Q: The target is a DUF4440 domain-containing protein from Rhizobium: MNRQTAETIIALEQCLHQPAIRTAQDRVTHLLAEDFIEFGSSGRIFDRQTTVAALAAETPSVPDERLETLDYVVKELAGEVVLITYRARRTGSWTGSIRETLRSSIWAFRDGRWQMIFHQGTIVPSA

The starting design is an 82-residue minibinder: GEEALDELIEFLDSDEEFDSDKLVKLFKEVYDLLKKGKKFDKRKAKALLDRIKKNYDRVIKYFDDYPYINILEDIRQEIEKQ

Computed backbone of the complex, before any changes:
């Protein structure tokens, strides 16, 4: 897998963390595959329809909580199927503490564009 | 309106384990009302923020899912803006 593809996948993953993109239904629908599934860190399961609807309900106001994404690894699983893993770090305004989750997504090139087909979050325990 | 806020506060006070579906539903109801411009009683709104802070470790894990990652911070900002 070439470096440009890896950079593209990282940028697409980062788009779904941006408030302006999260609240744009057409942008989110374009980034998620019709068969998209998330296994949420809470143990709940989400699909594209549920995700688009929930994100559209957000107010694209000022995000005070810092979300950093780091430690990106991009691995080609097959032709036009890519695994991305990373760490998401949040500094919450409620307590000032840092919270981390490990994230994984699978992107597939379909219909002339990269689409996320799977996302999973895993809570990193504090301490 | 105020019933959703009352129910959420009572739910946060009630026991050590949450029904996660009901917890998320109540938070989303309060969030939706705030986004539509609902102005809650200021004492109750402050009480909600205090309960979230008191119960943070028990609550926050249900809001790391992609669709809900911003709900708690948005609620805080909307209430403090009033």
């Amino acid at each position: 897998m070439n470096r440009q593809t890896a950079e593209t996948i990282i940028a697409l993953e980062q788009c779904l963390h941006q408030p302006a993109i999260r609240t744009a239904q057409d942008r989110v629908t374009h980034l998620l595959a019709e068969d998209f599934i998330e296994f949420g860190s809470s143990g709940r399961i989400f699909d594209r329809q549920t995700t688009v609807a929930a994100l559209a309900a957000e107010t694209p106001s000022v995000p005070d909580e810092r979300l950093e994404t780091l430690d990106y690894v991009v691995k080609e699983l097959a032709g036009e199927v890519v695994l991305i893993t990373y760490r998401a770090r949040r500094t919450g305004s409620w307590t000032g503490s840092i919270r981390e989750t490990l994230r994984s997504s699978i992107w597939a090139f379909r219909d002339g564009r990269w689409q996320m087909i799977f996302h999973q979050g895993t809570i990193v325990p504090s301490a | 309106g105020e019933e959703a806020l009352d129910e959420l506060i009572e739910f946060l006070d009630s026991d050590e384990e949450f029904d996660s579906d009901k917890l998320v539903k109540l938070f989303k109801e309060v969030y939706d009302l705030l986004k539509k411009g609902k102005k809650f009683d200021k004492r109750k709104a402050k009480a909600l923020l205090d309960r979230i802070k008191k119960n943070y470790d028990r609550v926050i894990k249900y809001f790391d899912d992609y669709p809900y990652i911003n709900i708690l911070e948005d609620i805080r900002q909307e209430i403090e803006k009033q």

Where do they meet?

A: The binder's helices 3 and 4 gather around target Trp94, on a loop. The binder loop joining those helices lies across target Phe46 and reaches toward target His119, while helix 2 meets target Arg44 and Ala57 to Thr59. All structures and binding effects here come from a computer model, with nothing measured. Residues I don't label as the target's are the binder's.

Q: Each trial starts from the best design so far, the incumbent. What is your estimate: does Y56F+D74N strengthen, weaken or preserve binding?

A: Strengthens, by this estimate, and both swaps are kept. In helix 3, Phe56 lacks tyrosine's hydroxyl but still rests against target Trp94, Thr95 and Arg99. In helix 4, Asp74 only grazes target Thr59, whereas neutral Asn74 sits against it and hydrogen-bonds to its backbone. Tyr31 also gains a bond to that threonine. These bonds may explain the gain, but neither swap can be credited alone.

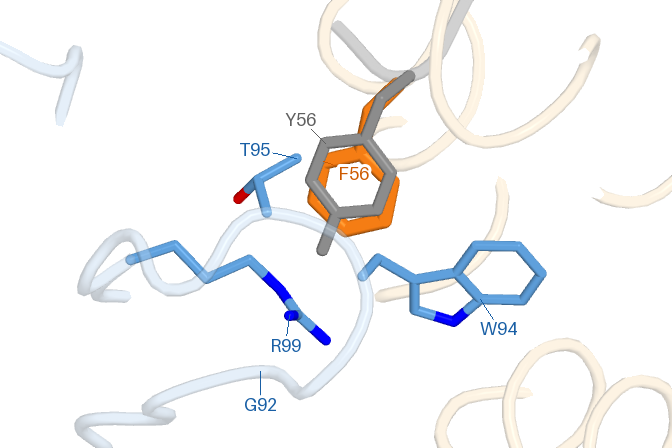
Y56F beside target Trp94, Thr95 and Arg99, with the old side chain gray, the new one orange and target residues blue. The close-ups each come from a single predicted structure, whose polar contacts are dashed; some don't hold up in repeat predictions, and the text doesn't count them.

Q: Would N74H be worth keeping?

A: No, predicted binding declines. His74 still contacts target Thr59, but its backbone partner becomes target Pro60. The binder shifts, and Tyr31 and Lys35 lose bonds to target Thr59 and Ala57, respectively. The bulkier ring seems to fit only at helix 2's expense.

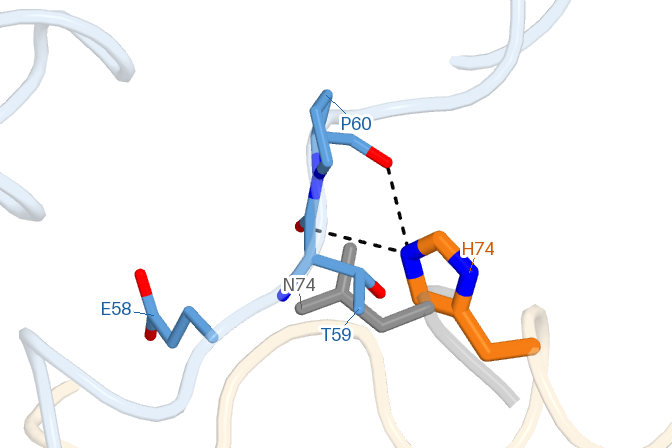
N74H with target Glu58, Thr59 and Pro60.

Q: Is Y68W+R76P better, worse or the same as the incumbent?

A: Far worse, in the prediction. Beforehand, Tyr68 in the loop leans on target Phe46 and Ala54, while Arg76 in helix 4 engages target Asp64, Ser93 and Trp94. The variant cannot be placed reliably, so its contacts are unknown. Proline may disrupt the helix, though the larger tryptophan could also contribute.

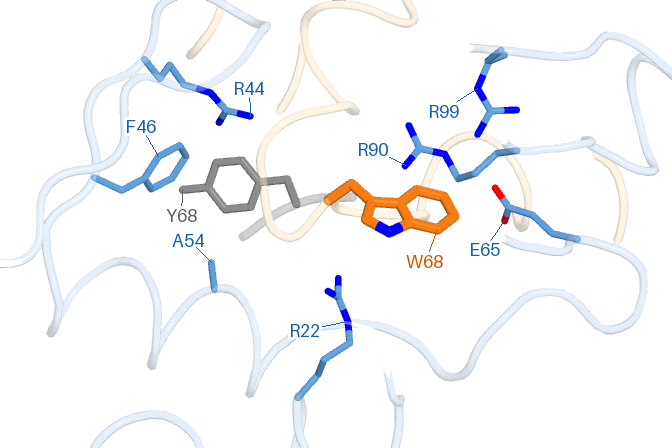
Y68W with target residues including Arg44, Phe46 and Ala54.

Q: Do you expect I60W to strengthen, weaken or preserve binding?

A: I expect it to strengthen binding, and it joins the incumbent. Ile60, in helix 3, touches only target Arg99; Trp60 spans target Arg99, Thr101 and Ile123. Nearby, the binder's Asp64 loses its salt bridge to target Arg99 but gains hydrogen bonds to target Ser41. The broad indole probably helps by covering strand surface beyond isoleucine's reach.

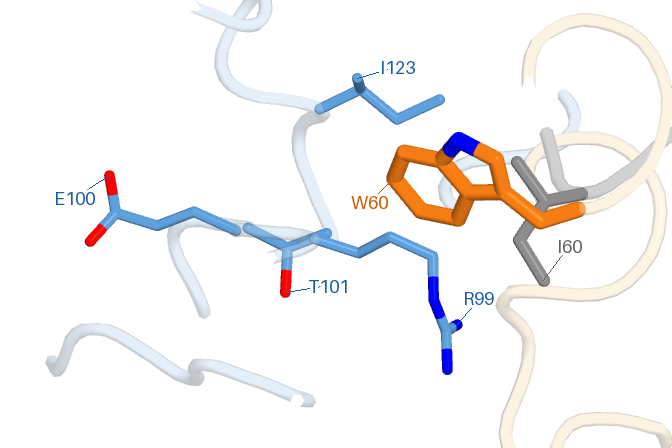
I60W with target Arg99, Thr101 and Ile123.

Q: If I52H+E73Y were adopted, would it be worth keeping?

A: No, modelled binding falls sharply. In the incumbent, Ile52 in helix 3 lies against target Trp94, and Glu73 in helix 4 hydrogen-bonds to target Ser93 and Trp94. No trustworthy arrangement emerges for the variant. Adding polarity at one position and bulk at the other may spoil the fit around that tryptophan, but their effects cannot be separated.

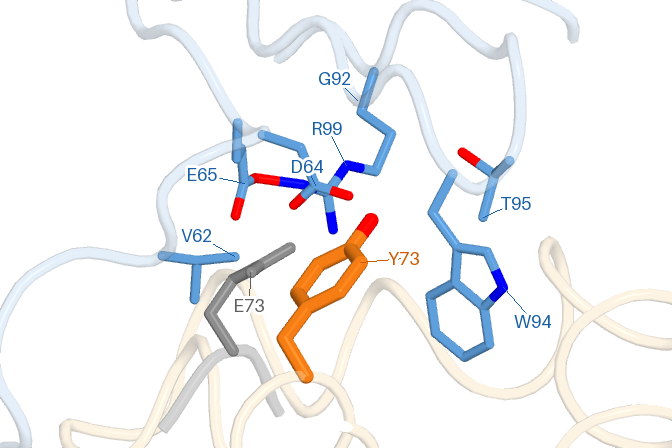
E73Y with target residues including Asp64, Glu65 and Trp94.

Q: How does E73N alone compare with the incumbent?

A: It is predicted to be worse. Asn73 removes a negative charge near target Glu65, which sounds helpful, but loses the bonds to target Ser93 and Trp94. Phe56 and Leu72 also come away from that tryptophan. Glutamate's reach apparently outweighs the repulsion.

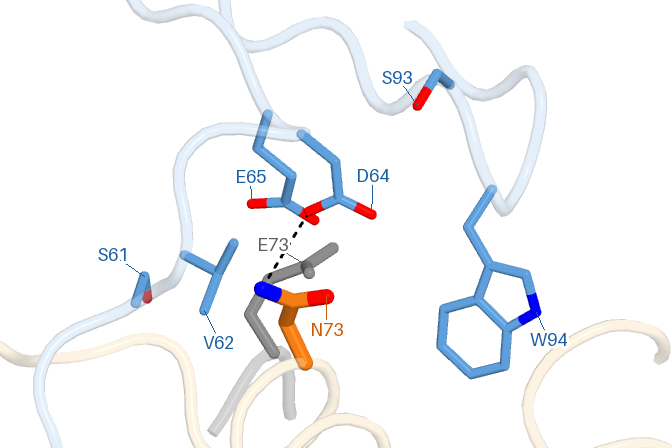
E73N with target Glu65, Ser93 and Trp94 and their neighbors.

Q: What is your best estimate for R76M: stronger, weaker or preserved binding?

A: Weaker, by this estimate. Arg76 forms a salt bridge with target Asp64, hydrogen-bonds to target Ser93 and lies against target Trp94. Methionine keeps only the last contact, suggesting that a long nonpolar chain cannot replace arginine's charged tip.

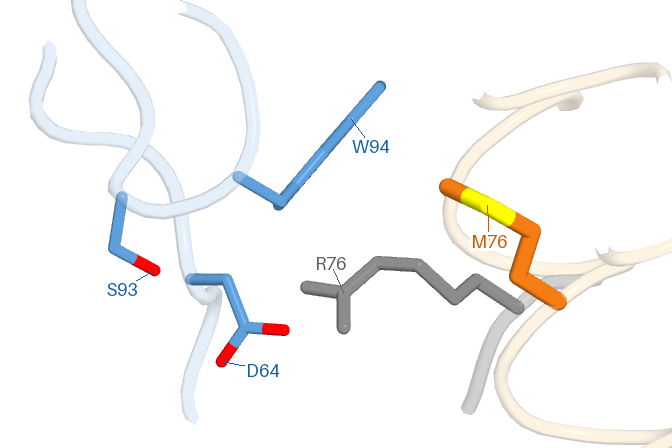
R76M with target Asp64, Ser93 and Trp94.

Q: Would K61H+Q77T be worth adopting?

A: No, computed binding drops steeply. His61, in helix 3, touches target Ile123 as lysine does. In helix 4, Gln77 bonds to target Ser61, while the shorter Thr77 finds no lasting partner. Arg76 also loses its salt bridge, and the binder's Asp64 its backbone pairing with target Ser41. These losses may matter, but either swap could be responsible.

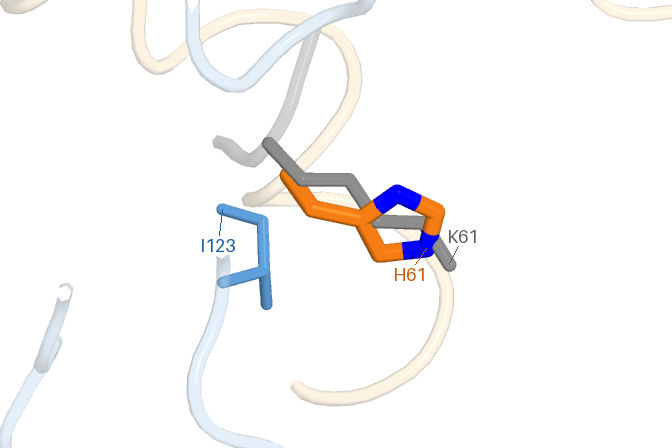
K61H with target Ile123.

Q: Is F56Y+K61I better, worse or the same?

A: Worse, as modelled. The restored Tyr56 bonds to target Glu65 and Arg99, but both it and Leu72 lose touch with target Trp94. Ile61 retains the contact with target Ile123. Packing around the tryptophan may be worth more than the added bonds, although this trial isolates neither swap.

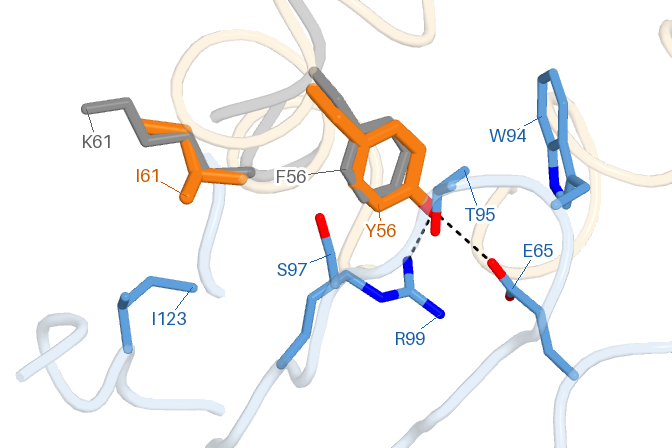
F56Y+K61I with target residues including Glu65, Trp94, Arg99 and Ile123.

Q: Would you estimate that R76E strengthens, weakens or preserves binding?

A: Weakens, according to the prediction. Glu76 still touches target Trp94 but gives up arginine's links to target Asp64 and Ser93. An acid cannot form that salt bridge, and since neutral methionine also falls short, the missing links are a likelier common cause than repulsion.

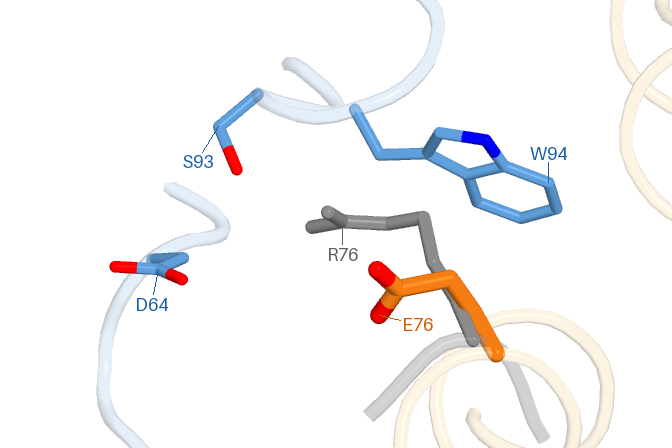
R76E with target Asp64, Ser93 and Trp94.

Q: Is N70Q a swap to keep?

A: No, predicted binding declines greatly. Asn70, in helix 4, hydrogen-bonds to target Glu58; Gln70 touches it without bonding. The binder's Asp64 also loses backbone bonds to target Ser41. Both side chains are amides, so one extra methylene probably puts that group out of position.

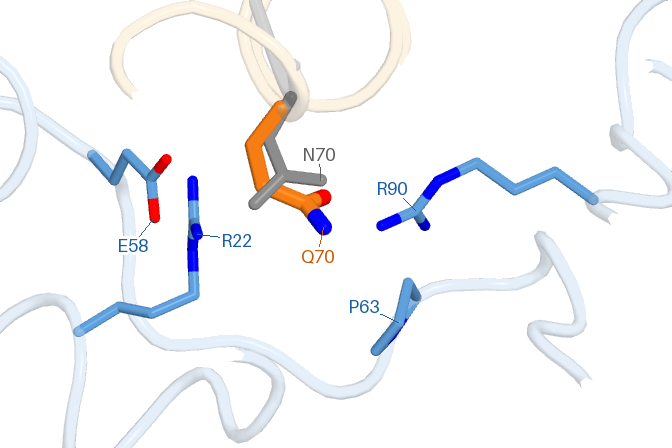
N70Q with target Arg22, Glu58, Pro63 and Arg90.

Q: Where does P67Y+R76M stand against the incumbent?

A: Far worse, by the computation. The incumbent's Pro67 rests on target Phe46, and its Arg76 pairs with target Asp64, but the variant's placement is too uncertain to describe. R76M alone does less damage, which suggests that P67Y adds harm, perhaps by replacing a compact, loop-stiffening residue with a bulky one.

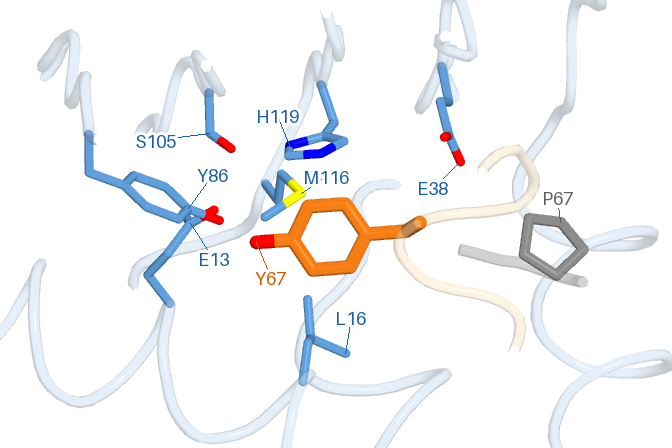
P67Y, with the variant superimposed on the earlier design's pose, among target residues including Leu16, Glu38, Met116 and His119.

Q: Does Y68L strengthen, weaken or preserve binding, in your estimate?

A: Weakens it greatly, by this estimate. Tyr68 lies against target Phe46, whereas Leu68 holds no stable contact. The binder shifts, and helix 2 loses bonds to target Ala57 and Thr59. Leucine is hydrophobic, but seemingly lacks the reach and flat face this spot needs.

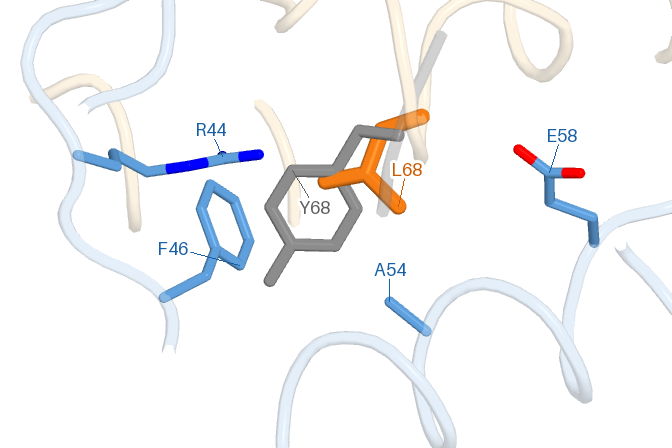
Y68L with target Arg44, Phe46, Ala54 and Glu58.

Q: If I52V were adopted, would it be worth keeping?

A: Not especially; predicted binding barely changes, and Ile52 stays. Both side chains touch target Trp94, so isoleucine's extra carbon appears dispensable.

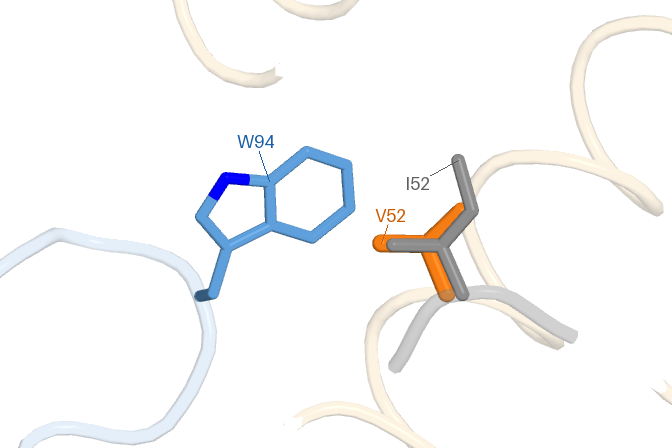
I52V with target Trp94.

Q: Is Y66M better, worse or the same as the incumbent?

A: Better, in the prediction, and it is carried forward. In the loop, Tyr66 hydrogen-bonds to target Glu13 and His119. Met66 gives up those bonds and contact with target Leu16, but still nestles against target Met116 and His119, adds target Thr51, and keeps its backbone bonds to target Arg22 and Glu38. Next door, Asp65 replaces Asp21 as the salt-bridge partner of target Arg44. A flexible nonpolar chain may let the loop settle more comfortably.

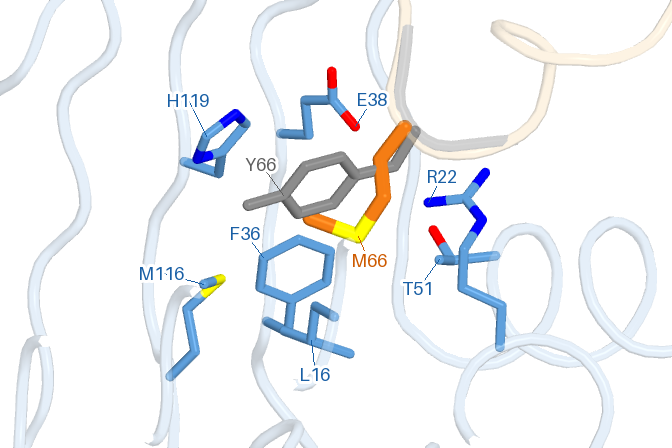
Y66M with target residues including Leu16, Thr51, Met116 and His119.

Q: With Met66 in place, what is your estimate for Y68L?

A: Much weaker binding is predicted again. Tyr68 now touches target Arg44 as well as Phe46, and leucine keeps neither contact. The binder moves and Tyr31 loses its bonds to target Ala57 and Thr59. Seeing this with either residue at position 66 suggests that Tyr68 helps orient the whole binder.

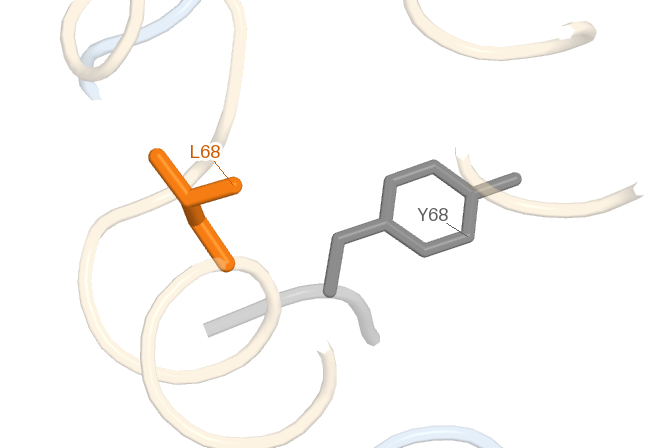
Y68L, with the old binder superimposed on the new pose and no target residue near enough to draw.

Q: Which design comes out best overall?

A: The one carrying Y56F+I60W+Y66M+D74N, predicted to bind far better than the start, with a confidently modelled interface: GEEALDELIEFLDSDEEFDSDKLVKLFKEVYDLLKKGKKFDKRKAKALLDRIKKNFDRVWKYFDDMPYINILENIRQEIEKQ

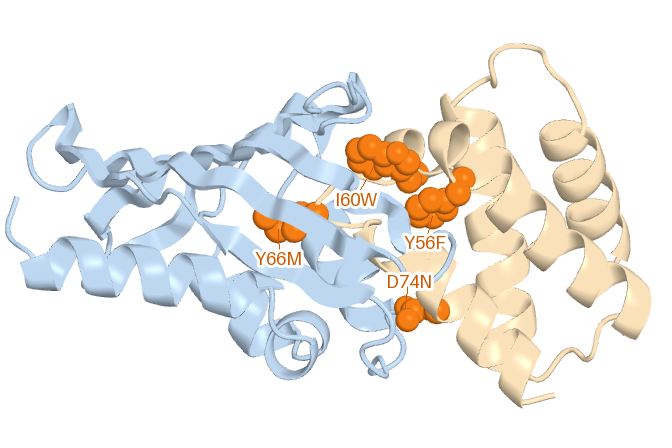
The whole final complex, with the target pale blue, the binder pale orange and side chains that differ from the start as orange spheres.

Q: So what does this target want from a binder?

A: The predictions favor a largely nonpolar cradle for target Trp94, including Leu49, Phe56, Leu72 and either isoleucine or valine at 52. Beside it, they favor the long, charged Glu73 and Arg76 for bonding to the same target loop, and a broad aromatic at 60 to cover target Arg99, Thr101 and Ile123.

In the binder's loop, they prefer flexible methionine at 66, with Pro67 and Tyr68 against target Phe46. Short amides at 70 and 74 suit target Glu58 and Thr59, although Asn74 and Phe56 show their benefit over the start only as a pair.

They argue against leucine at 68, a longer amide at 70, a short neutral residue at 73, histidine at 74 and losing arginine at 76. A new hydrogen bond is no guarantee of improvement, especially when packing on target Trp94 or helix 2's hold on target Thr59 is lost along with it.